The starting design was a 76-residue helical minibinder against the small ribosomal subunit protein bS6 from Bacteria candidate phyla. All structures and binding outcomes described here came from computational prediction, and none was tested experimentally.

Target sequence: MLLERDIKLKTYELMVALKPLLPDDLRKSIHKEFMELMSKDKGEVLDVDVWGKRYLSYKIEGHNEGYYIVYNFKHTPKNINEMKRLLQLKQEILRFMIIEVDNPALVGKGIKKKEIEV

Starting design: DEREYLETVLDFASEVMRMSGEEFPDFKLKEFTEKKIEKLYKLVKENFEELKKQGFSLTEVLREIGEKIIEELEQQ

Predicted structure:
Amino acid sequence: MLLERDIKLKTYELMVALKPLLPDDLRKSIHKEFMELMSKDKGEVLDVDVWGKRYLSYKIEGHNEGYYIVYNFKHTPKNINEMKRLLQLKQEILRFMIIEVDNPALVGKGIKKKEIEV
Amino acid sequence: DEREYLETVLDFASEVMRMSGEEFPDFKLKEFTEKKIEKLYKLVKENFEELKKQGFSLTEVLREIGEKIIEELEQQ
């Protein structure tokens, strides 16, 4: 039996594409829900990068745009599995992807906006 | 499911490449044979894991994966 304080935290990135025409209140509520999911059980949100509305290469569920957000956070693998299940059920999500970051010291140091924008 | 994984990766990779002003073709994964799907899945997963170990952001990983997918599939 594992005690909660014995569970090792790992670092993750979540990229999510939401439906583009959600009311602002709903989109903010969904964001708040994501923040709560990432923070429960001693989780910690490290960074939120809002890309905003972007065009899709092909339609998803009749949409040719998506609202993209990237989160960096710490959590346990058990909570990640539960989070994936919950996200798969949300109608407001077009696509999402979660990866574990193998070298957490480099989180947020890859492609920086300066490199892309400059 | 390998197809679902690939659809998700391609969706995000295409968007990342469009942010850089590049085009990402519609490869019509539904028309691929199971062998072609397995080959693409292994290519994508291996490259994804390699880049992830180097600490690149998800955006950087997806850009590289998108380029490799285009190279692999347009040679065929």
């Amino acid at each position: 039996m594992l005690l909660e304080r014995d569970i090792k935290l790992k670092t993750y990135e979540l990229m999510v594409a939401l439906k583009p025409l959600l009311p602002d209140d709903l989109r903010k509520s969904i964001h708040k829900e994501f923040m709560e999911l990432m923070s429960k059980d001693k989780g910690e949100v490290l960074d939120v990068d809002v890309w905003g509305k972007r065009y899709l290469s092909y339609k998803i569920e009749g949409h040719n745009e998506g609202y993209y957000i990237v989160y960096n956070f710490k959590h346990t693998p058990k909570n990640i599995n539960e989070m994936k299940r919950l996200l798969q059920l949300k109608q407001e999500i077009l696509r999402f992807m979660i990866i574990e970051v193998d070298n957490p010291a480099l989180v947020g140091k890859g492609i920086k906006k300066k490199e892309i924008e400059v | 499911d390998e197809r679902e994984y690939l659809e998700t990766v391609l969706d995000f990779a295409s968007e990342v490449m469009r942010m850089s002003g590049e085009e990402f073709p519609d490869f019509k994964l539904k028309e691929f044979t199971e062998k072609k799907i397995e080959k693409l899945y292994k290519l994508v997963k291996e490259n994804f894991e390699e880049l992830k170990k180097q600490g690149f952001s998800l955006t950087e990983v997806l850009r590289e994966i998108g380029e490799k997918i285009i190279e692999e599939l347009e040679q065929q």

The binder's first helix lay across the target's β-sheet and an adjoining loop. Binder Phe12 packed against a patch that included target Met15, Tyr68 and Met97, while binder Val16 and Met19 rested on target Trp51. Binder Asp11 formed a salt bridge with target Arg95, and binder Ser14 and Arg18 hydrogen-bonded to target Ser57 and the Tyr55 backbone, respectively. From the second and third helices, binder Phe48 and Leu58 covered target Met97 and Ile99.

## Mutant 1: E15M

E15M, in the first helix, was predicted to be advantageous. The original glutamate lay against target Arg54 and Tyr68; methionine kept both contacts and also reached Trp51 and Leu56. An uncharged side chain probably suited these largely nonpolar surroundings better than a carboxylate. The mutant became the best design so far.

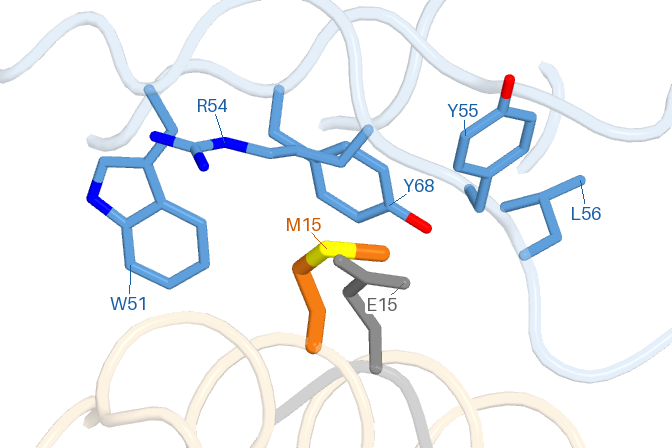
E15M near target Trp51, Arg54, Leu56 and Tyr68, with the old side chain in gray, the new one in orange and target residues in blue. Only one of the repeated predictions is pictured each time, with dashes for its possible hydrogen bonds; the text counts only contacts that most of the models share.

## Mutant 2: D11V

D11V, one turn earlier, was predicted to be tolerated, with no clear gain or loss. Binder Asp11 had packed against target Ile60 and Arg95 and, in this model, hydrogen-bonded to Tyr68. Valine gave up the hydrogen bond and the Arg95 contact but packed against Ile60 and Tyr68, while binder Glu7 gained a backbone hydrogen bond with target Tyr58. These changes may have offset one another, and aspartate was retained.

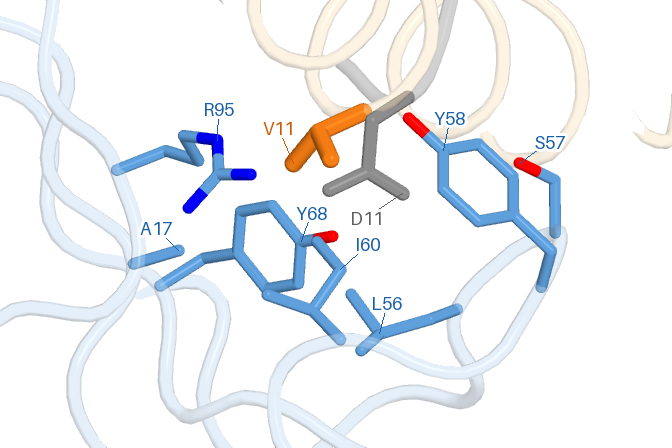
D11V with target Tyr58, Ile60, Tyr68 and Arg95.

## Mutant 3: S14M and M19K

Together, the first-helix substitutions S14M and M19K were predicted to be strongly advantageous. Binder Met14 traded the serine's hydrogen bond to target Ser57 for packing along Leu56, Ser57, Tyr58 and Ile60. Binder Lys19 stayed on target Trp51, although it placed a positive charge near Arg54.

Target Tyr58 also gained a backbone hydrogen bond with binder Leu10, plus a hydrogen bond and packing with binder Asp11. A few contacts lapsed, including the salt bridge from binder Glu7 to target Arg95. A closer grip on the Tyr58 loop was a plausible source of the gain, but neither substitution was tried alone. Both were carried forward.

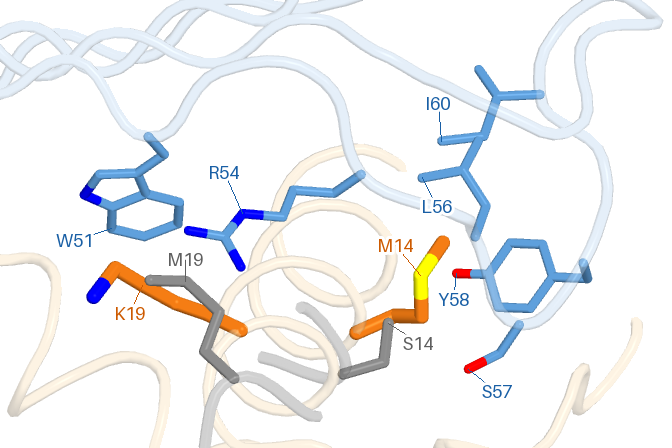
S14M and M19K with target Trp51, Arg54, Leu56, Ser57, Tyr58 and Ile60.

## Mutant 4: K19R and F56L

Combining K19R with F56L was predicted to be severely damaging. Binder Arg19 remained on target Trp51 and near Arg54, and added a salt bridge with Asp49. In a binder loop, Phe56 had packed against target Ile111, whereas leucine only grazed Val101. The binder shifted, and its Leu10 and Asp11 lost their hold on target Tyr58. The new salt bridge evidently did not compensate, and both substitutions were dropped.

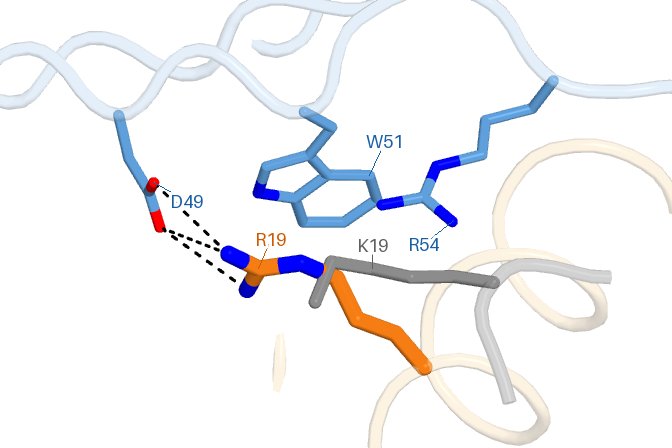
K19R with target Asp49, Trp51 and Arg54.

## Mutant 5: V16I

The prediction for V16I, in the first helix, was also strongly damaging. Isoleucine contacted target Met15 and Trp51 just as valine had, but the binder moved, gaining contacts with target Arg95 and losing those from Leu10 and Asp11 to target Tyr58. The site may have had no room for one more carbon, so valine stayed.

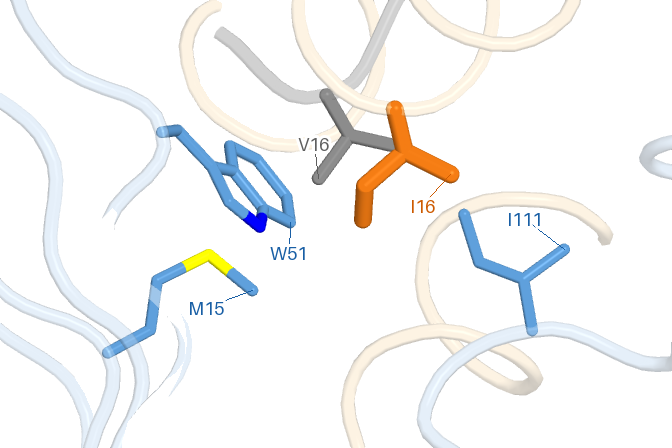
V16I with target Met15, Trp51 and Ile111.

## Mutant 6: T59V

T59V, in the third helix, was predicted to be highly damaging. Threonine had packed against target Trp51, while the similarly sized valine made only glancing contact with Trp51 and Glu13. The binder again slipped, breaking the same links to target Tyr58. No hydrogen bond to the target explained the preference for threonine, which was kept.

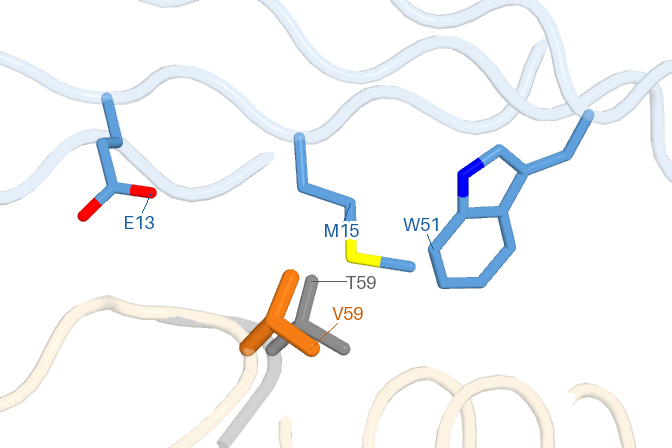
T59V with target Glu13, Met15 and Trp51.

## Mutant 7: D26A

In the loop after the first helix, D26A was predicted to be severely damaging and was not adopted. Alanine still touched target Tyr58, as aspartate had, but the binder repositioned and its Leu10 and Asp11 let go of that tyrosine. A larger side chain may have helped to brace this arrangement, although the residue's own contacts did not show how.

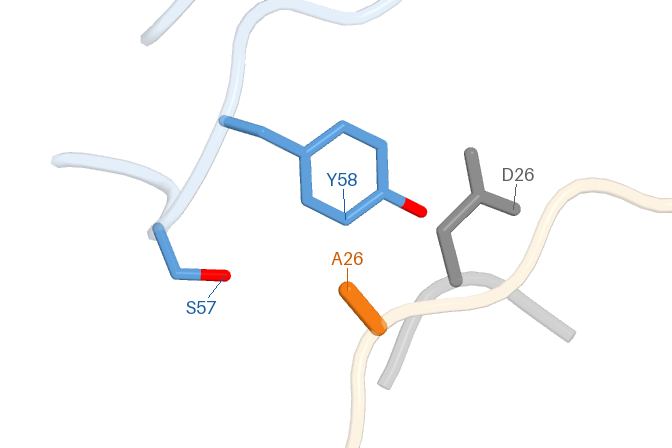
D26A with target Ser57 and Tyr58.

## Mutant 8: K53M and E60Q

K53M and E60Q, in the second and third helices, were jointly predicted to be very damaging. Both lay at the rim of the interface. Binder residue 53 brushed target Asp102 before and after, and binder residue 60 exchanged a marginal contact with target Lys112 for one with Leu106. These small differences did not explain why the binder moved and lost its Leu10 and Asp11 contacts with target Tyr58. The pair was discarded.

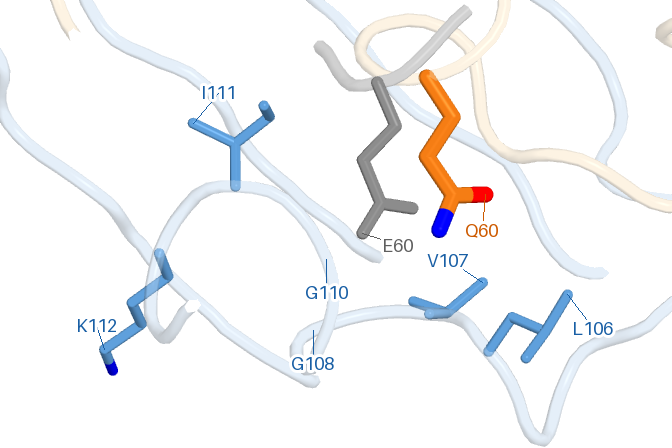
E60Q with target Leu106, Ile111 and Lys112.

## Mutant 9: V16L

V16L was predicted to be severely damaging. Whereas binder Val16 had sat against target Met15 and Trp51, the leucine mutant could not be placed on the target with confidence. Taken with V16I, this suggested a tight site where hydrophobicity could not make up for extra bulk. The best design so far was unchanged.

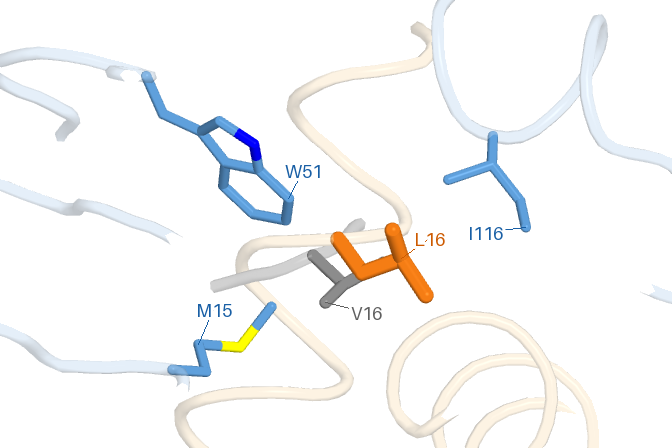
V16L with target Met15, Trp51 and Ile116.

## Mutant 10: F12L

Prediction showed F12L, in the first helix, to be advantageous. Leucine kept the phenylalanine's contacts with target Met15, Arg95 and Met97 and gave up Phe96. Binder Glu7 regained its salt bridge with target Arg95, binder Asp11 packed against that arginine, and binder Met15 reached target Leu56. The smaller side chain may have let the helix settle better on the sheet, even though binder Leu10 lost its bond to target Tyr58 and binder Leu62 drew back from target Met15. This became the best design so far.

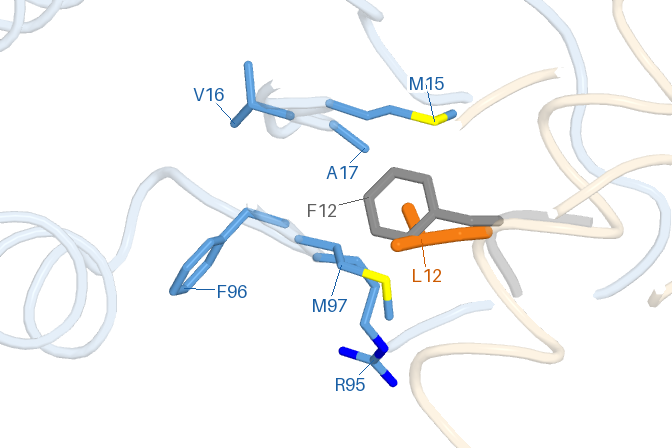
F12L with target Met15, Arg95, Phe96 and Met97.

## Mutant 11: E23Q

The loop substitution E23Q was predicted to be tolerated. Glutamine hydrogen-bonded to target Ser57 just as binder Glu23 had, suggesting that this contact did not need a charge. With no clear benefit, it was not carried forward.

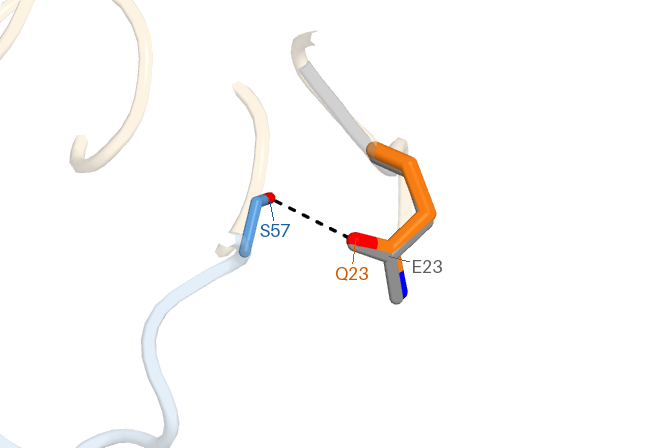
E23Q with target Ser57.

## Mutant 12: F56Y and L62N

The pairing of F56Y and L62N was predicted to be strongly damaging. By this stage binder Phe56 made no consistent target contact, and binder Leu62, in the third helix, only skimmed target Met15. The mutant nevertheless had no reliable placement on the target. Added polarity may have disturbed the binder's own packing, though the two effects could not be separated. Neither was kept.

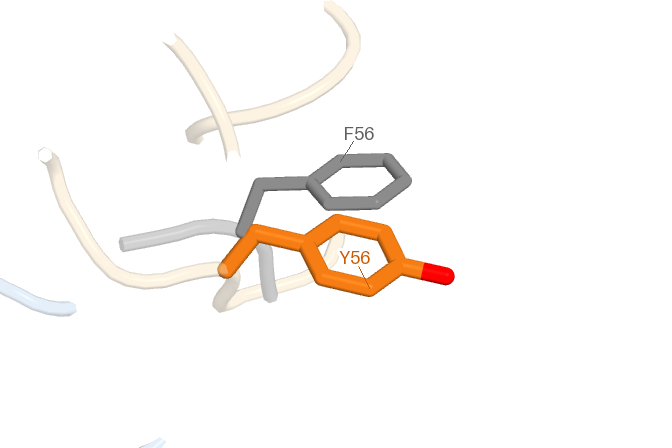
F56Y, with no target residue close enough to be drawn.

## Mutant 13: T8D and L62H

T8D with L62H was likewise predicted to be severely damaging and was set aside. Binder Thr8, in the first helix, had lightly contacted target Arg95, Phe96 and Met97, and binder Leu62 lay at the edge of target Met15. No dependable complex emerged for the mutant. Both mutants with a polar residue at binder position 62 had now fared badly, hinting at a need for a nonpolar one, but each carried a second substitution.

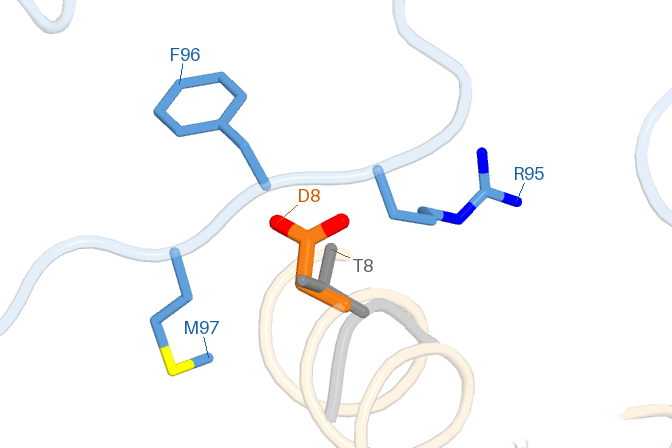
T8D, laid onto the earlier design's pose, with target Arg95, Phe96 and Met97.

## Mutant 14: D11A

D11A was predicted to be highly damaging. Binder Asp11 now hydrogen-bonded to target Tyr58, formed a salt bridge with Arg95, and packed against both and Ile60. Alanine left only a faint contact with Ile60, and the links from binder Glu7 to target Arg95 and binder Met14 to target Ile60 were among those also lost. Valine had been tolerated in an earlier design, so lost packing may have mattered as well as lost charge. Aspartate remained.

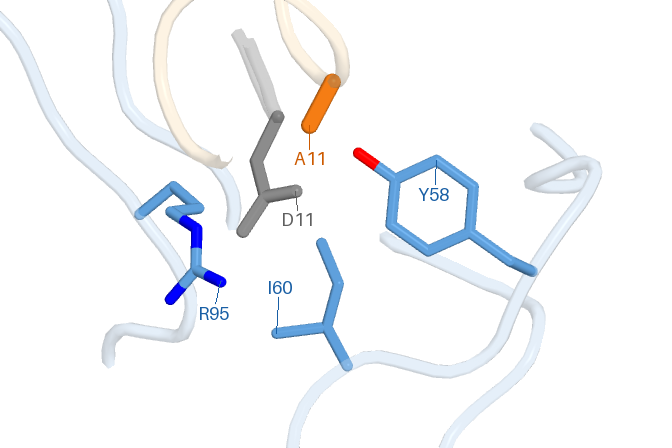
D11A with target Tyr58, Ile60 and Arg95.

## Mutant 15: D26Y

For D26Y, the prediction was that it would be tolerated. Tyrosine packed against target Tyr58 as binder Asp26 had. Set beside the alanine result, this suggested that the loop position needed some bulk more than a negative charge. The best design so far kept its aspartate.

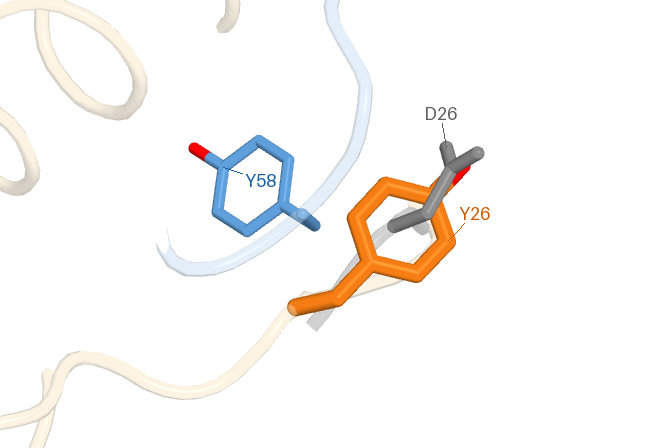
D26Y with target Tyr58.

## Mutant 16: M15A

M15A was predicted to be advantageous. Binder Met15 had packed against target Ala17, Leu56 and Tyr68; alanine kept only Tyr68, but binder Leu10 recovered its backbone hydrogen bond with target Tyr58. The earlier gain from methionine may therefore have owed more to removing glutamate than to filling space, and a small side chain perhaps let the remodelled helix sit closer. The mutant became the best design so far.

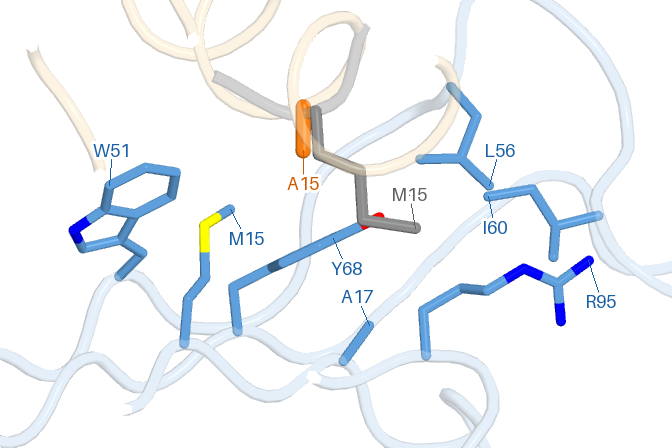
M15A with target Ala17, Leu56 and Tyr68.

## Mutant 17: R18K

R18K, in the first helix, was predicted to be tolerated and was not adopted. Binder Arg18 had hydrogen-bonded to the backbone of target Tyr55 and packed against Leu56 and Ser57, whereas lysine simply packed against Tyr55. The arginine's contacts thus appeared to be replaceable.

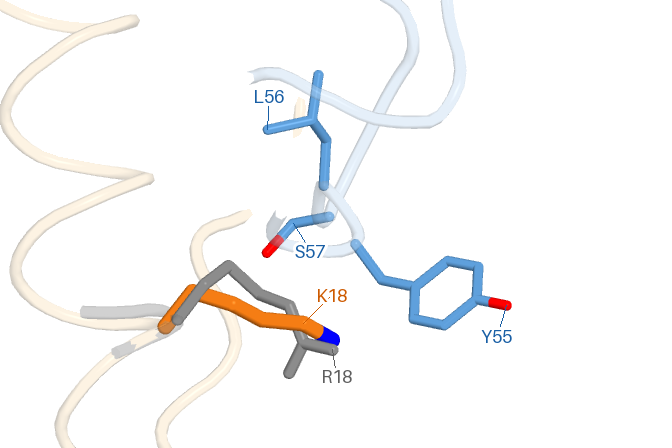
R18K with target Tyr55, Leu56 and Ser57.

## The final design and the target's preferences

The best design overall was mutant 16, which differed from the start by F12L, S14M, E15A and M19K. It was predicted to be far better than the starting design, with a confidently modelled interface.

Final design: DEREYLETVLDLAMAVMRKSGEEFPDFKLKEFTEKKIEKLYKLVKENFEELKKQGFSLTEVLREIGEKIIEELEQQ

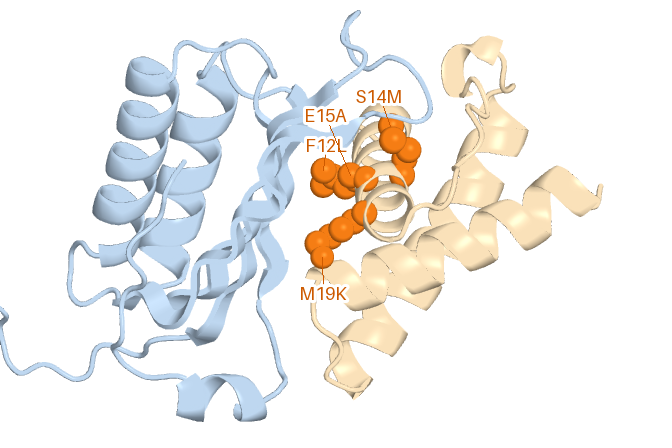
The final complex, with the target in pale blue, the binder in pale orange and the side chains that differ from the start as orange spheres.

On the target's sheet, the predictions favored compact nonpolar side chains: binder Leu12 against target Met15 and Met97, Ala15 against target Tyr68, and Val16 against target Met15 and Trp51. Binder Thr59 was preferred to valine beside target Trp51. Binder Phe48 and Leu58 covered target Met97 and Ile99 in both the starting and final designs but were never varied.

At the target's Tyr58 loop, the predictions favored a mix of packing and hydrogen bonds. Binder Met14, introduced together with Lys19, lay along the loop, binder Asp11 linked target Tyr58 to Arg95, and binder Asp26 packed against the tyrosine. Binder positions 18 and 23 accepted conservative substitutions.

The predictions argued against enlarging binder Val16, trimming positions 11 or 26 to alanine and, less certainly, making position 62 polar. Extra contacts alone were a poor guide, since every mutant that shifted the binder and broke both its Leu10 and Asp11 links to target Tyr58 was predicted to be far worse, whatever it gained elsewhere.